The problem at this site on YceD, a protein from Pseudomonadota, is that grease and charge sit side by side. A binder has to cover exposed leucines and a valine while accommodating the glutamates and aspartates around them, which are costly to take out of water.

The target sequence: MIENVPEWLDTWRMVAARGCFGGRIHLTKMKRLGDALLDTEGECTYVLEFGHDEGLQIAYVALTVEAQLPLECQRSLQRFLLPVRVSQRMGLIRNEAEESALPPDYEVLLVPANGMLRPVDLVEDELLLAIPLVPVALDTEAVETKWPPTDQETNKTNPFAVLASFKRQ

The starting minibinder, 67 residues long: GLPGISEEMYQRILARFDGLPEELKQEFIAYAANLAKFLRDDEPQNYRLFIRLADRVIKEYREAQGQ

The two are predicted to dock like this:
């Protein structure tokens, strides 16, 4: 795995070479993501693995991203770190017409005409998609830790918790 | 309207919800409006991000239904 990854990658060269890249990105480097976070303390890690599925004749990139995203819990109103682990295999297409050749389980990545991709852009987009609409900390350190739990008064979880799970925790 | 996509493209995204509960489409619309705050203007890849968001919403709904 190559750690000091260049800002720009030649996508088609990486597919041909079956390149594998990894790195760390400080959250301050992702300005769009930073606007969605409570603060930009910390880093994420990522791995890009380029390949070609010979059976399907599909060029792809496999992206793994791990991060702890600083967010405000909507239950407790306190800062928490949302753990995020994203693993995506994206079919690499040159134009919209090629989308129909991808199996339905592939995500689509339209490669720019110049063939150049920024790993930071891919990572930032994945992290933005991972942020839930209503962030809630995964434990009970919220306001509930300041008084004794009631046994059956409100043992049901918030119905919105089901909708929040649409975003992946 | 959403940044970087035409009304025609937006309607194509919404059509992915055909046959699904209207409540789910409305949740996607709220989600997409929030995501749009953080996207680059006039960026062609935004269309792909909104499609992936819609497909994720639908997938999570189906998983919650026991698929």
């Amino acid at each position: 795995m190559i750690e000091n990854v260049p800002e720009w990658l030649d996508t088609w060269r990486m597919v041909a070479a079956r390149g594998c890249f990894g790195g760390r990105i400080h959250l301050t480097k992702m300005k769009r993501l930073g606007d969605a976070l409570l603060d930009t303390e910390g880093e994420c890690t990522y791995v890009l693995e380029f390949g070609h599925d010979e059976g399907l004749q599909i060029a792809y990139v496999a992206l793994t991203v791990e991060a702890q995203l600083p967010l405000e819990c909507q239950r407790s109103l306190q800062r928490f770190l949302l753990p995020v682990r994203v693993s995506q295999r994206m079919g690499l297409i040159r134009n919209e017409a090629e989308e129909s050749a991808l199996p339905p389980d592939y995500e689509v990545l339209l490669v720019p005409a110049n063939g150049m991709l920024r790993p930071v852009d891919l990572v930032e987009d994945e992290l933005l998609l991972a942020i839930p609409l209503v962030p809630v900390a995964l434990d009970t350190e919220a306001v509930e830790t300041k008084w004794p739990p009631t046994d059956q008064e409100t043992n049901k979880t918030n119905p919105f918790a089901v909708l929040a799970s649409f975003k992946r925790q | 309207g959403l940044p970087g996509i035409s009304e025609e493209m937006y309607q194509r995204i919404l059509a992915r919800f055909d046959g699904l509960p209207e409540e789910l489409k409305q949740e996607f619309i709220a989600y997409a409006a929030n995501l749009a705050k953080f996207l680059r203007d006039d960026e062609p890849q935004n269309y792909r991000l909104f499609i992936r968001l819609a497909d994720r919403v639908i997938k999570e709904y189906r998983e919650a239904q026991g698929q």

All structures and binding effects here are computed predictions, not measurements. Each candidate carries two edits to the binder and is compared with the parent, meaning the best design so far.

The candidate with aspartate in place of Tyr31 and phenylalanine in place of Leu49 is one to drop: it is predicted to bind far worse. On helix 3, Leu49 rests against target Asp125, and the larger ring also reaches Leu128, Leu129 and Phe166. On helix 2, position 31 trades glancing contact with target Ile131, Pro132 and Leu133 for a brush with Phe160. The binder shifts, so bulk or charge may be upsetting the fit.

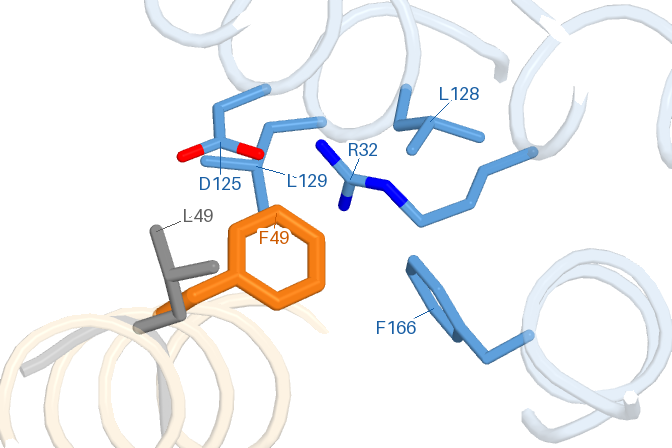
Phenylalanine in place of Leu49, with the old side chain gray, the new one orange, and target residues including Asp125, Leu128, Leu129 and Phe166 blue. In every panel, a dashed line is a polar contact in that particular model; the text goes by what most predictions agree on, which may be fewer bonds.

The prediction for asparagine in place of Phe38 and isoleucine in place of Arg48 is greatly improved binding, and this becomes the parent. Position 48, on helix 3, gives up salt bridges to target Glu96 and Glu99 and lies against Glu96, Val108 and Leu110. The loop residue Asn38 hydrogen-bonds to target Arg32, and as the binder moves, its Arg40 pairs with target Asp125. Isoleucine plausibly suits the nonpolar strand residues, but this pair cannot separate the two edits.

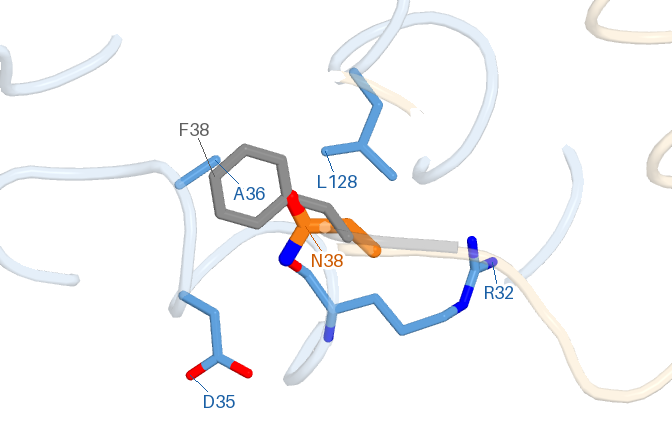
Asparagine in place of Phe38, with target Arg32, Asp35, Ala36 and Leu128.

With arginine in place of Tyr31 and methionine in place of Val57, modelled recognition of the target is about the same, so the parent stays. Arg31 keeps target Leu133 but lets go of Pro132, and neither side chain at 57, on helix 3, has a steady partner.

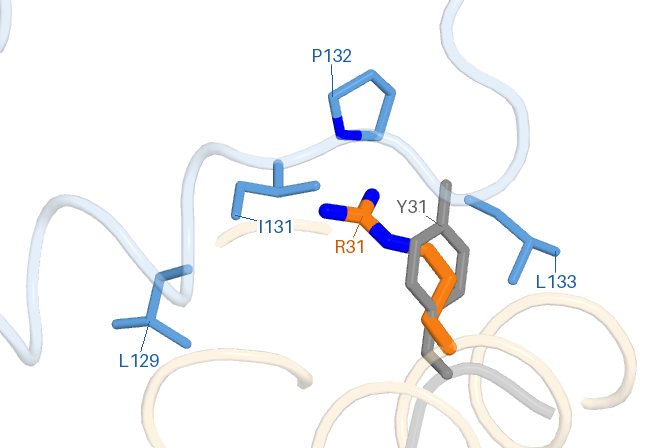
Arginine in place of Tyr31, with target Leu129, Ile131, Pro132 and Leu133.

Put lysine in place of Ile51 and serine in place of Arg52, and the computed outcome is a steep decline. In the parent's helix 3, Ile51 leans on target Glu99, while Arg52 touches target Val108 and forms salt bridges with Glu107 and Glu126. The candidate cannot be placed reliably on the target, so blaming lost salt bridges is only a guess.

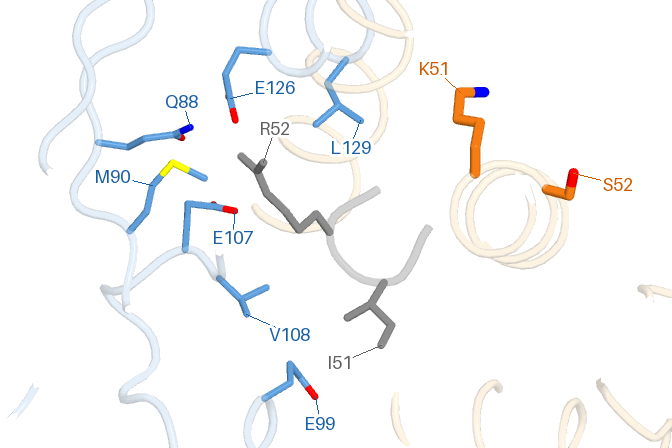
Lysine in place of Ile51 and serine in place of Arg52, laid onto the parent's pose, with target Glu99, Glu107, Val108 and Glu126.

Glutamate in place of Tyr31, with tyrosine in place of Arg52, greatly weakens predicted binding. Tyr52 still meets target Glu107, but a neutral ring cannot replace either salt bridge, and the Val108 contact goes too. Glu31 holds target Leu133 and loses Pro132. Either edit could contribute.

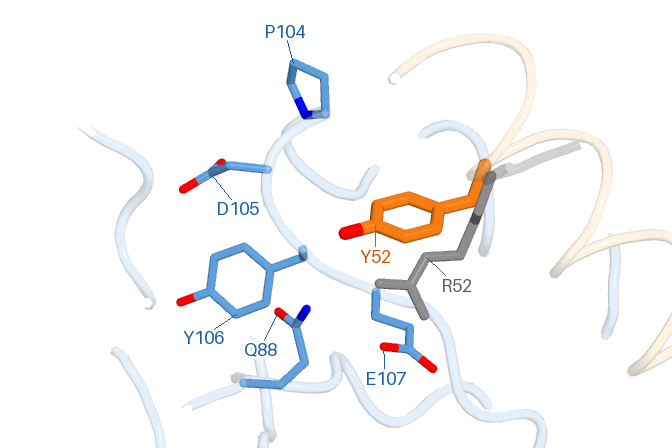
Tyrosine in place of Arg52, with the parent laid onto the new pose beside target Gln88, Tyr106 and Glu107.

The candidate with isoleucine in place of Tyr31 and glutamate in place of Leu39 is expected to bind less strongly. Ile31 loses target Pro132, and binder Arg40 comes away from target Asp121. Loop position 39 only grazes target Arg32 before and after, so the contacts offer no clear culprit.

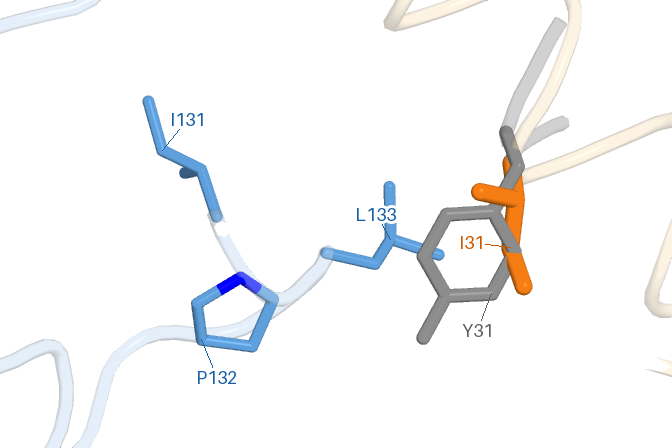
Isoleucine in place of Tyr31, with target Ile131, Pro132 and Leu133.

The candidate with phenylalanine in place of Asn38 and glutamate in place of Pro44 is a keeper: it is predicted to bind better and becomes the parent. The restored ring covers target Asp35, Ala36 and Leu128, while its backbone still hydrogen-bonds to Arg32. Glu44, on helix 3, sits near the like charge of target Glu96, which gains a salt bridge to binder Arg12 in the shifted pose. Burial of the ring is a plausible, unproven explanation.

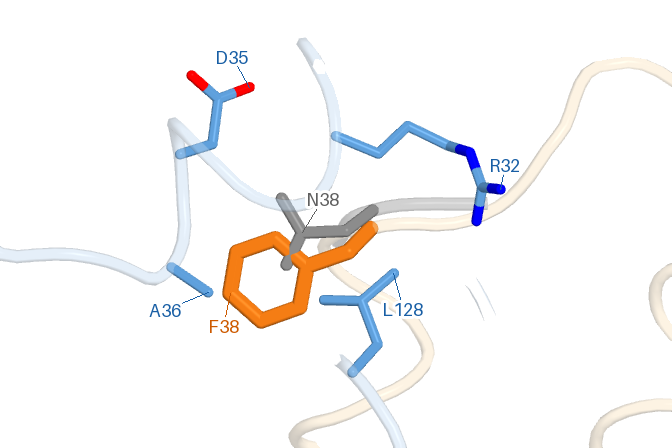
Phenylalanine in place of Asn38, with target Arg32, Asp35, Ala36 and Leu128.

The prediction for lysine in place of Tyr31 and methionine in place of Val57 is essentially unaltered binding. Lys31 merely skims target Leu133, where tyrosine sits snugly, and Met57 finds no lasting contact. The ring at 31 seems dispensable in this parent.

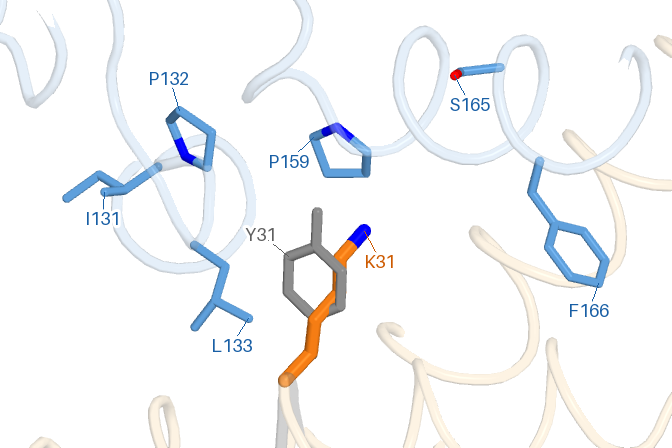
Lysine in place of Tyr31, with target Ile131, Pro132 and Leu133.

With proline in place of Glu44 and leucine in place of Phe50, computed recognition is intact but no better. The like-charge pairing with target Glu96 disappears, as does the salt bridge from binder Arg12, and position 50 stays off the interface. Since proline can return at no evident cost, Phe38 looks the likelier source of the parent's gain.

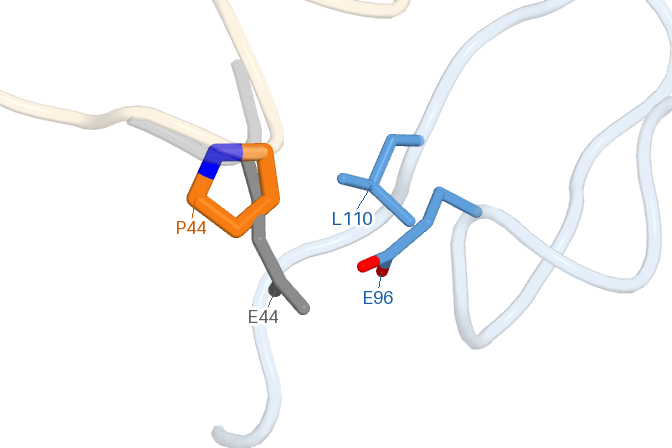
Proline in place of Glu44, with target Glu96 and Leu110.

Put glutamate in place of Tyr31 and another in place of Ala64, and the modelled outcome is no real change. The binder shifts, position 31 loosens on target Leu133, and position 64, late in helix 3, leaves target Lys167. Tolerance of Glu31 here points toward Tyr52 in the earlier decline, although that candidate has a different parent.

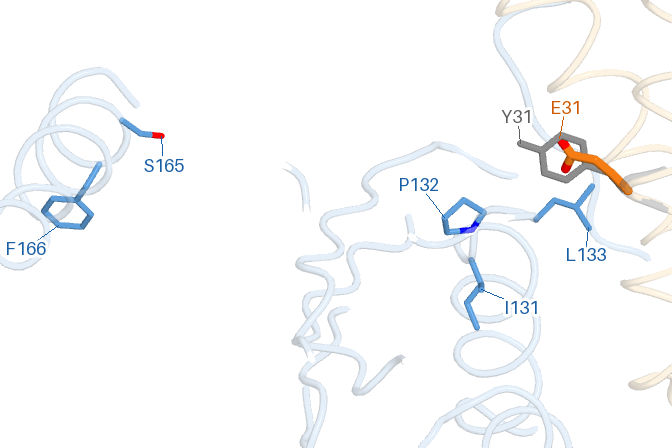
Glutamate in place of Tyr31, with target Ile131, Pro132, Leu133 and Phe166.

Arginine in place of Tyr31, with aspartate in place of Glu44, leaves predicted binding much as it is. The shorter acid hardly reaches target Glu96 or Leu110, and Arg31 only brushes target Leu129 and Leu133. Easing the apparent repulsion brings no net gain in this pairing.

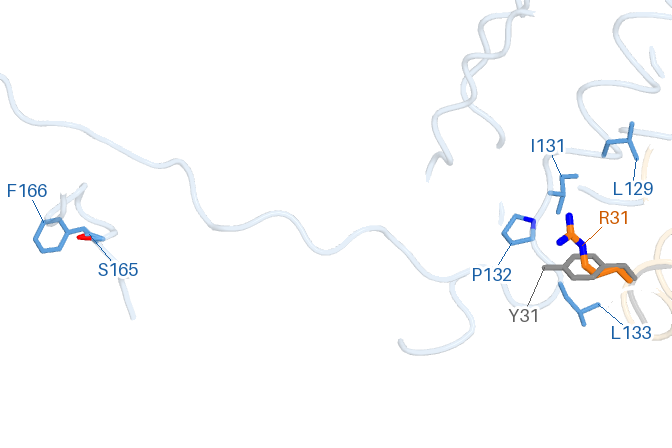
Arginine in place of Tyr31, with target Leu129, Pro132, Leu133 and Phe166.

The candidate with leucine in place of Glu27 and methionine in place of Ile48 is expected to bind about as strongly. Position 27, on helix 2, moves from target Arg168 to the nonpolar Val162, Leu163 and Phe166. Met48 retains target Val108 and Leu110 and adds Ile93 and Glu96. Binder Gln45 and Ile51 lose some packing, which may offset the additions.

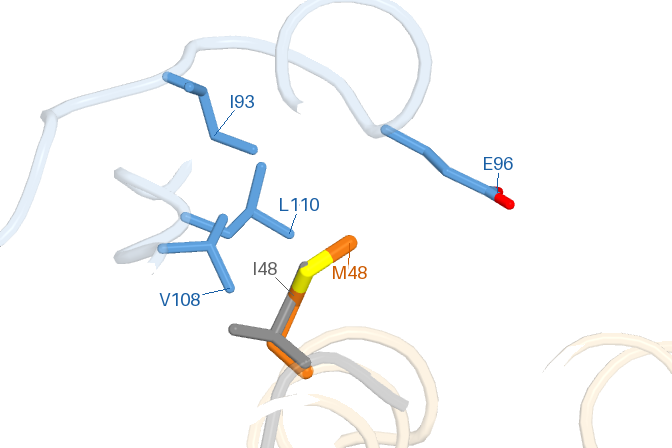
Methionine in place of Ile48, with target Ile93, Glu96, Val108 and Leu110.

The candidate with histidine in place of Asn34 and methionine in place of Val57 shows no predicted gain or loss. His34, on helix 2, lies against target Leu133 just as asparagine does. Met57 now reaches target Phe160, and binder Tyr31 hydrogen-bonds to the backbone of target Ile131, a reminder that extra contacts need not make a better design.

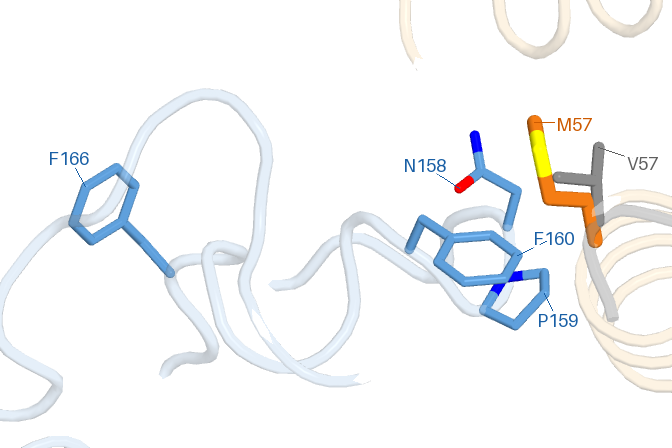
Methionine in place of Val57, with target Asn158, Pro159, Phe160 and Phe166.

The prediction for glutamate in place of Arg12 and arginine in place of Tyr31 is roughly unchanged binding. Helix 1 loses its salt bridge to target Glu96, the binder shifts, and Arg31 makes only passing contact with target Leu129 and Leu133. That bridge appears to be worth little, as is common where water competes for the charges.

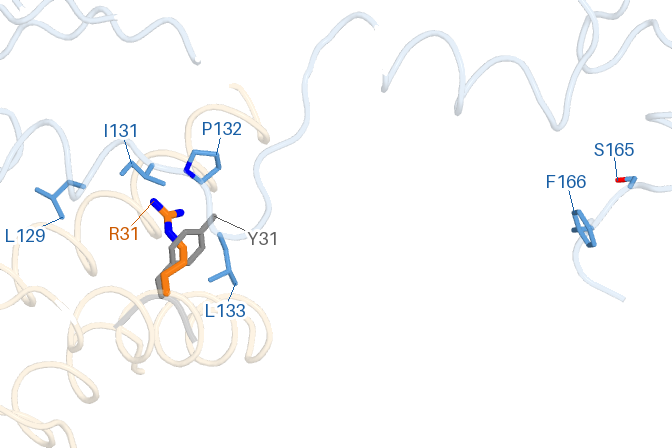
Arginine in place of Tyr31, with target Leu129, Ile131, Leu133 and Ser165.

Put glutamate in place of Arg52 and alanine in place of Tyr61, and the computed outcome is a decline. Glu52 still touches target Leu129 but now faces Glu107 and Glu126 with their own charge, and binder Arg56 also loses its bridge to target Glu107. Tyr61, on helix 3, only grazes target Phe166, and alanine has no steady contact. Repulsion is the likelier cause, though it is not isolated.

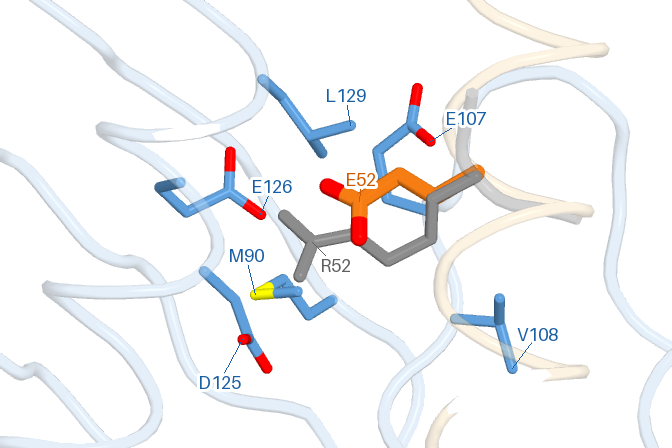
Glutamate in place of Arg52, with target Glu107, Glu126 and Leu129.

Phenylalanine in place of Asn34, with isoleucine in place of Arg52, leaves predicted binding about level, and the parent stands. Ile52 forfeits both salt bridges but settles on target Val108, while Phe34 spans target Ile131 and Leu133. Nonpolar contact may compensate at either position, so losing Arg52 does not automatically cost anything overall.

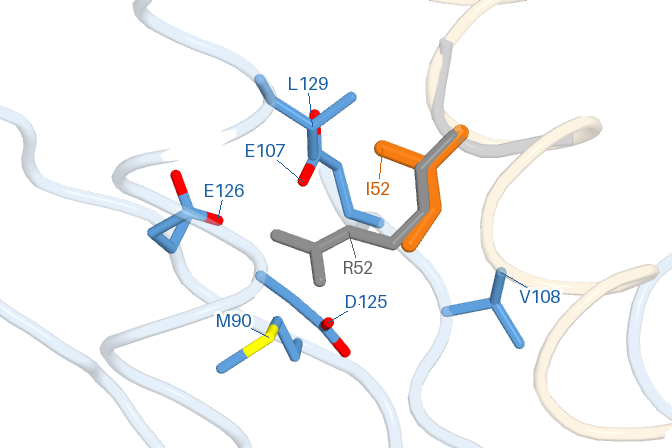
Isoleucine in place of Arg52, with target Glu107, Val108, Glu126 and Leu129.

The best design overall has isoleucine in place of Arg48 and glutamate in place of Pro44, with Phe38 back as it is at the start. It is predicted to bind far better than the starting design, through a confidently modelled interface. Because position 44 seems indifferent, Ile48 probably accounts for most of the difference.

Its sequence: GLPGISEEMYQRILARFDGLPEELKQEFIAYAANLAKFLRDDEEQNYILFIRLADRVIKEYREAQGQ

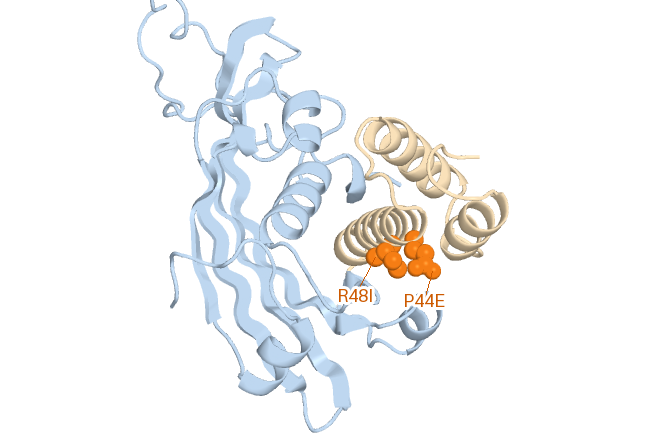
The final complex, with the target pale blue, the binder pale orange, and the side chains that differ from the start, Glu44 and Ile48, as orange spheres.

For this target, the predictions favor two nonpolar anchors on the binder: isoleucine or methionine at 48, against target Val108 and Leu110, and phenylalanine at 38, over target Asp35, Ala36 and Leu128. Binder Leu49 and Leu53 cover target Leu129. Around that core, arginines meet the target's acids, with binder Arg40 at target Asp125, and binder Arg52 and Arg56 at target Glu107 and Glu126. The case for positions 40, 53 and 56 rests on modelled contacts alone. Binder positions 12, 27, 34, 44, 57 and 64 look permissive, as does 31 in the best design.

The predictions argue against an acid at 52, and more tentatively against serine or tyrosine there, although isoleucine passes alongside Phe34. Be wary too of phenylalanine at 49, lysine at 51, glutamate at 39, and aspartate or isoleucine at 31, remembering that each shares its predicted loss with a second edit.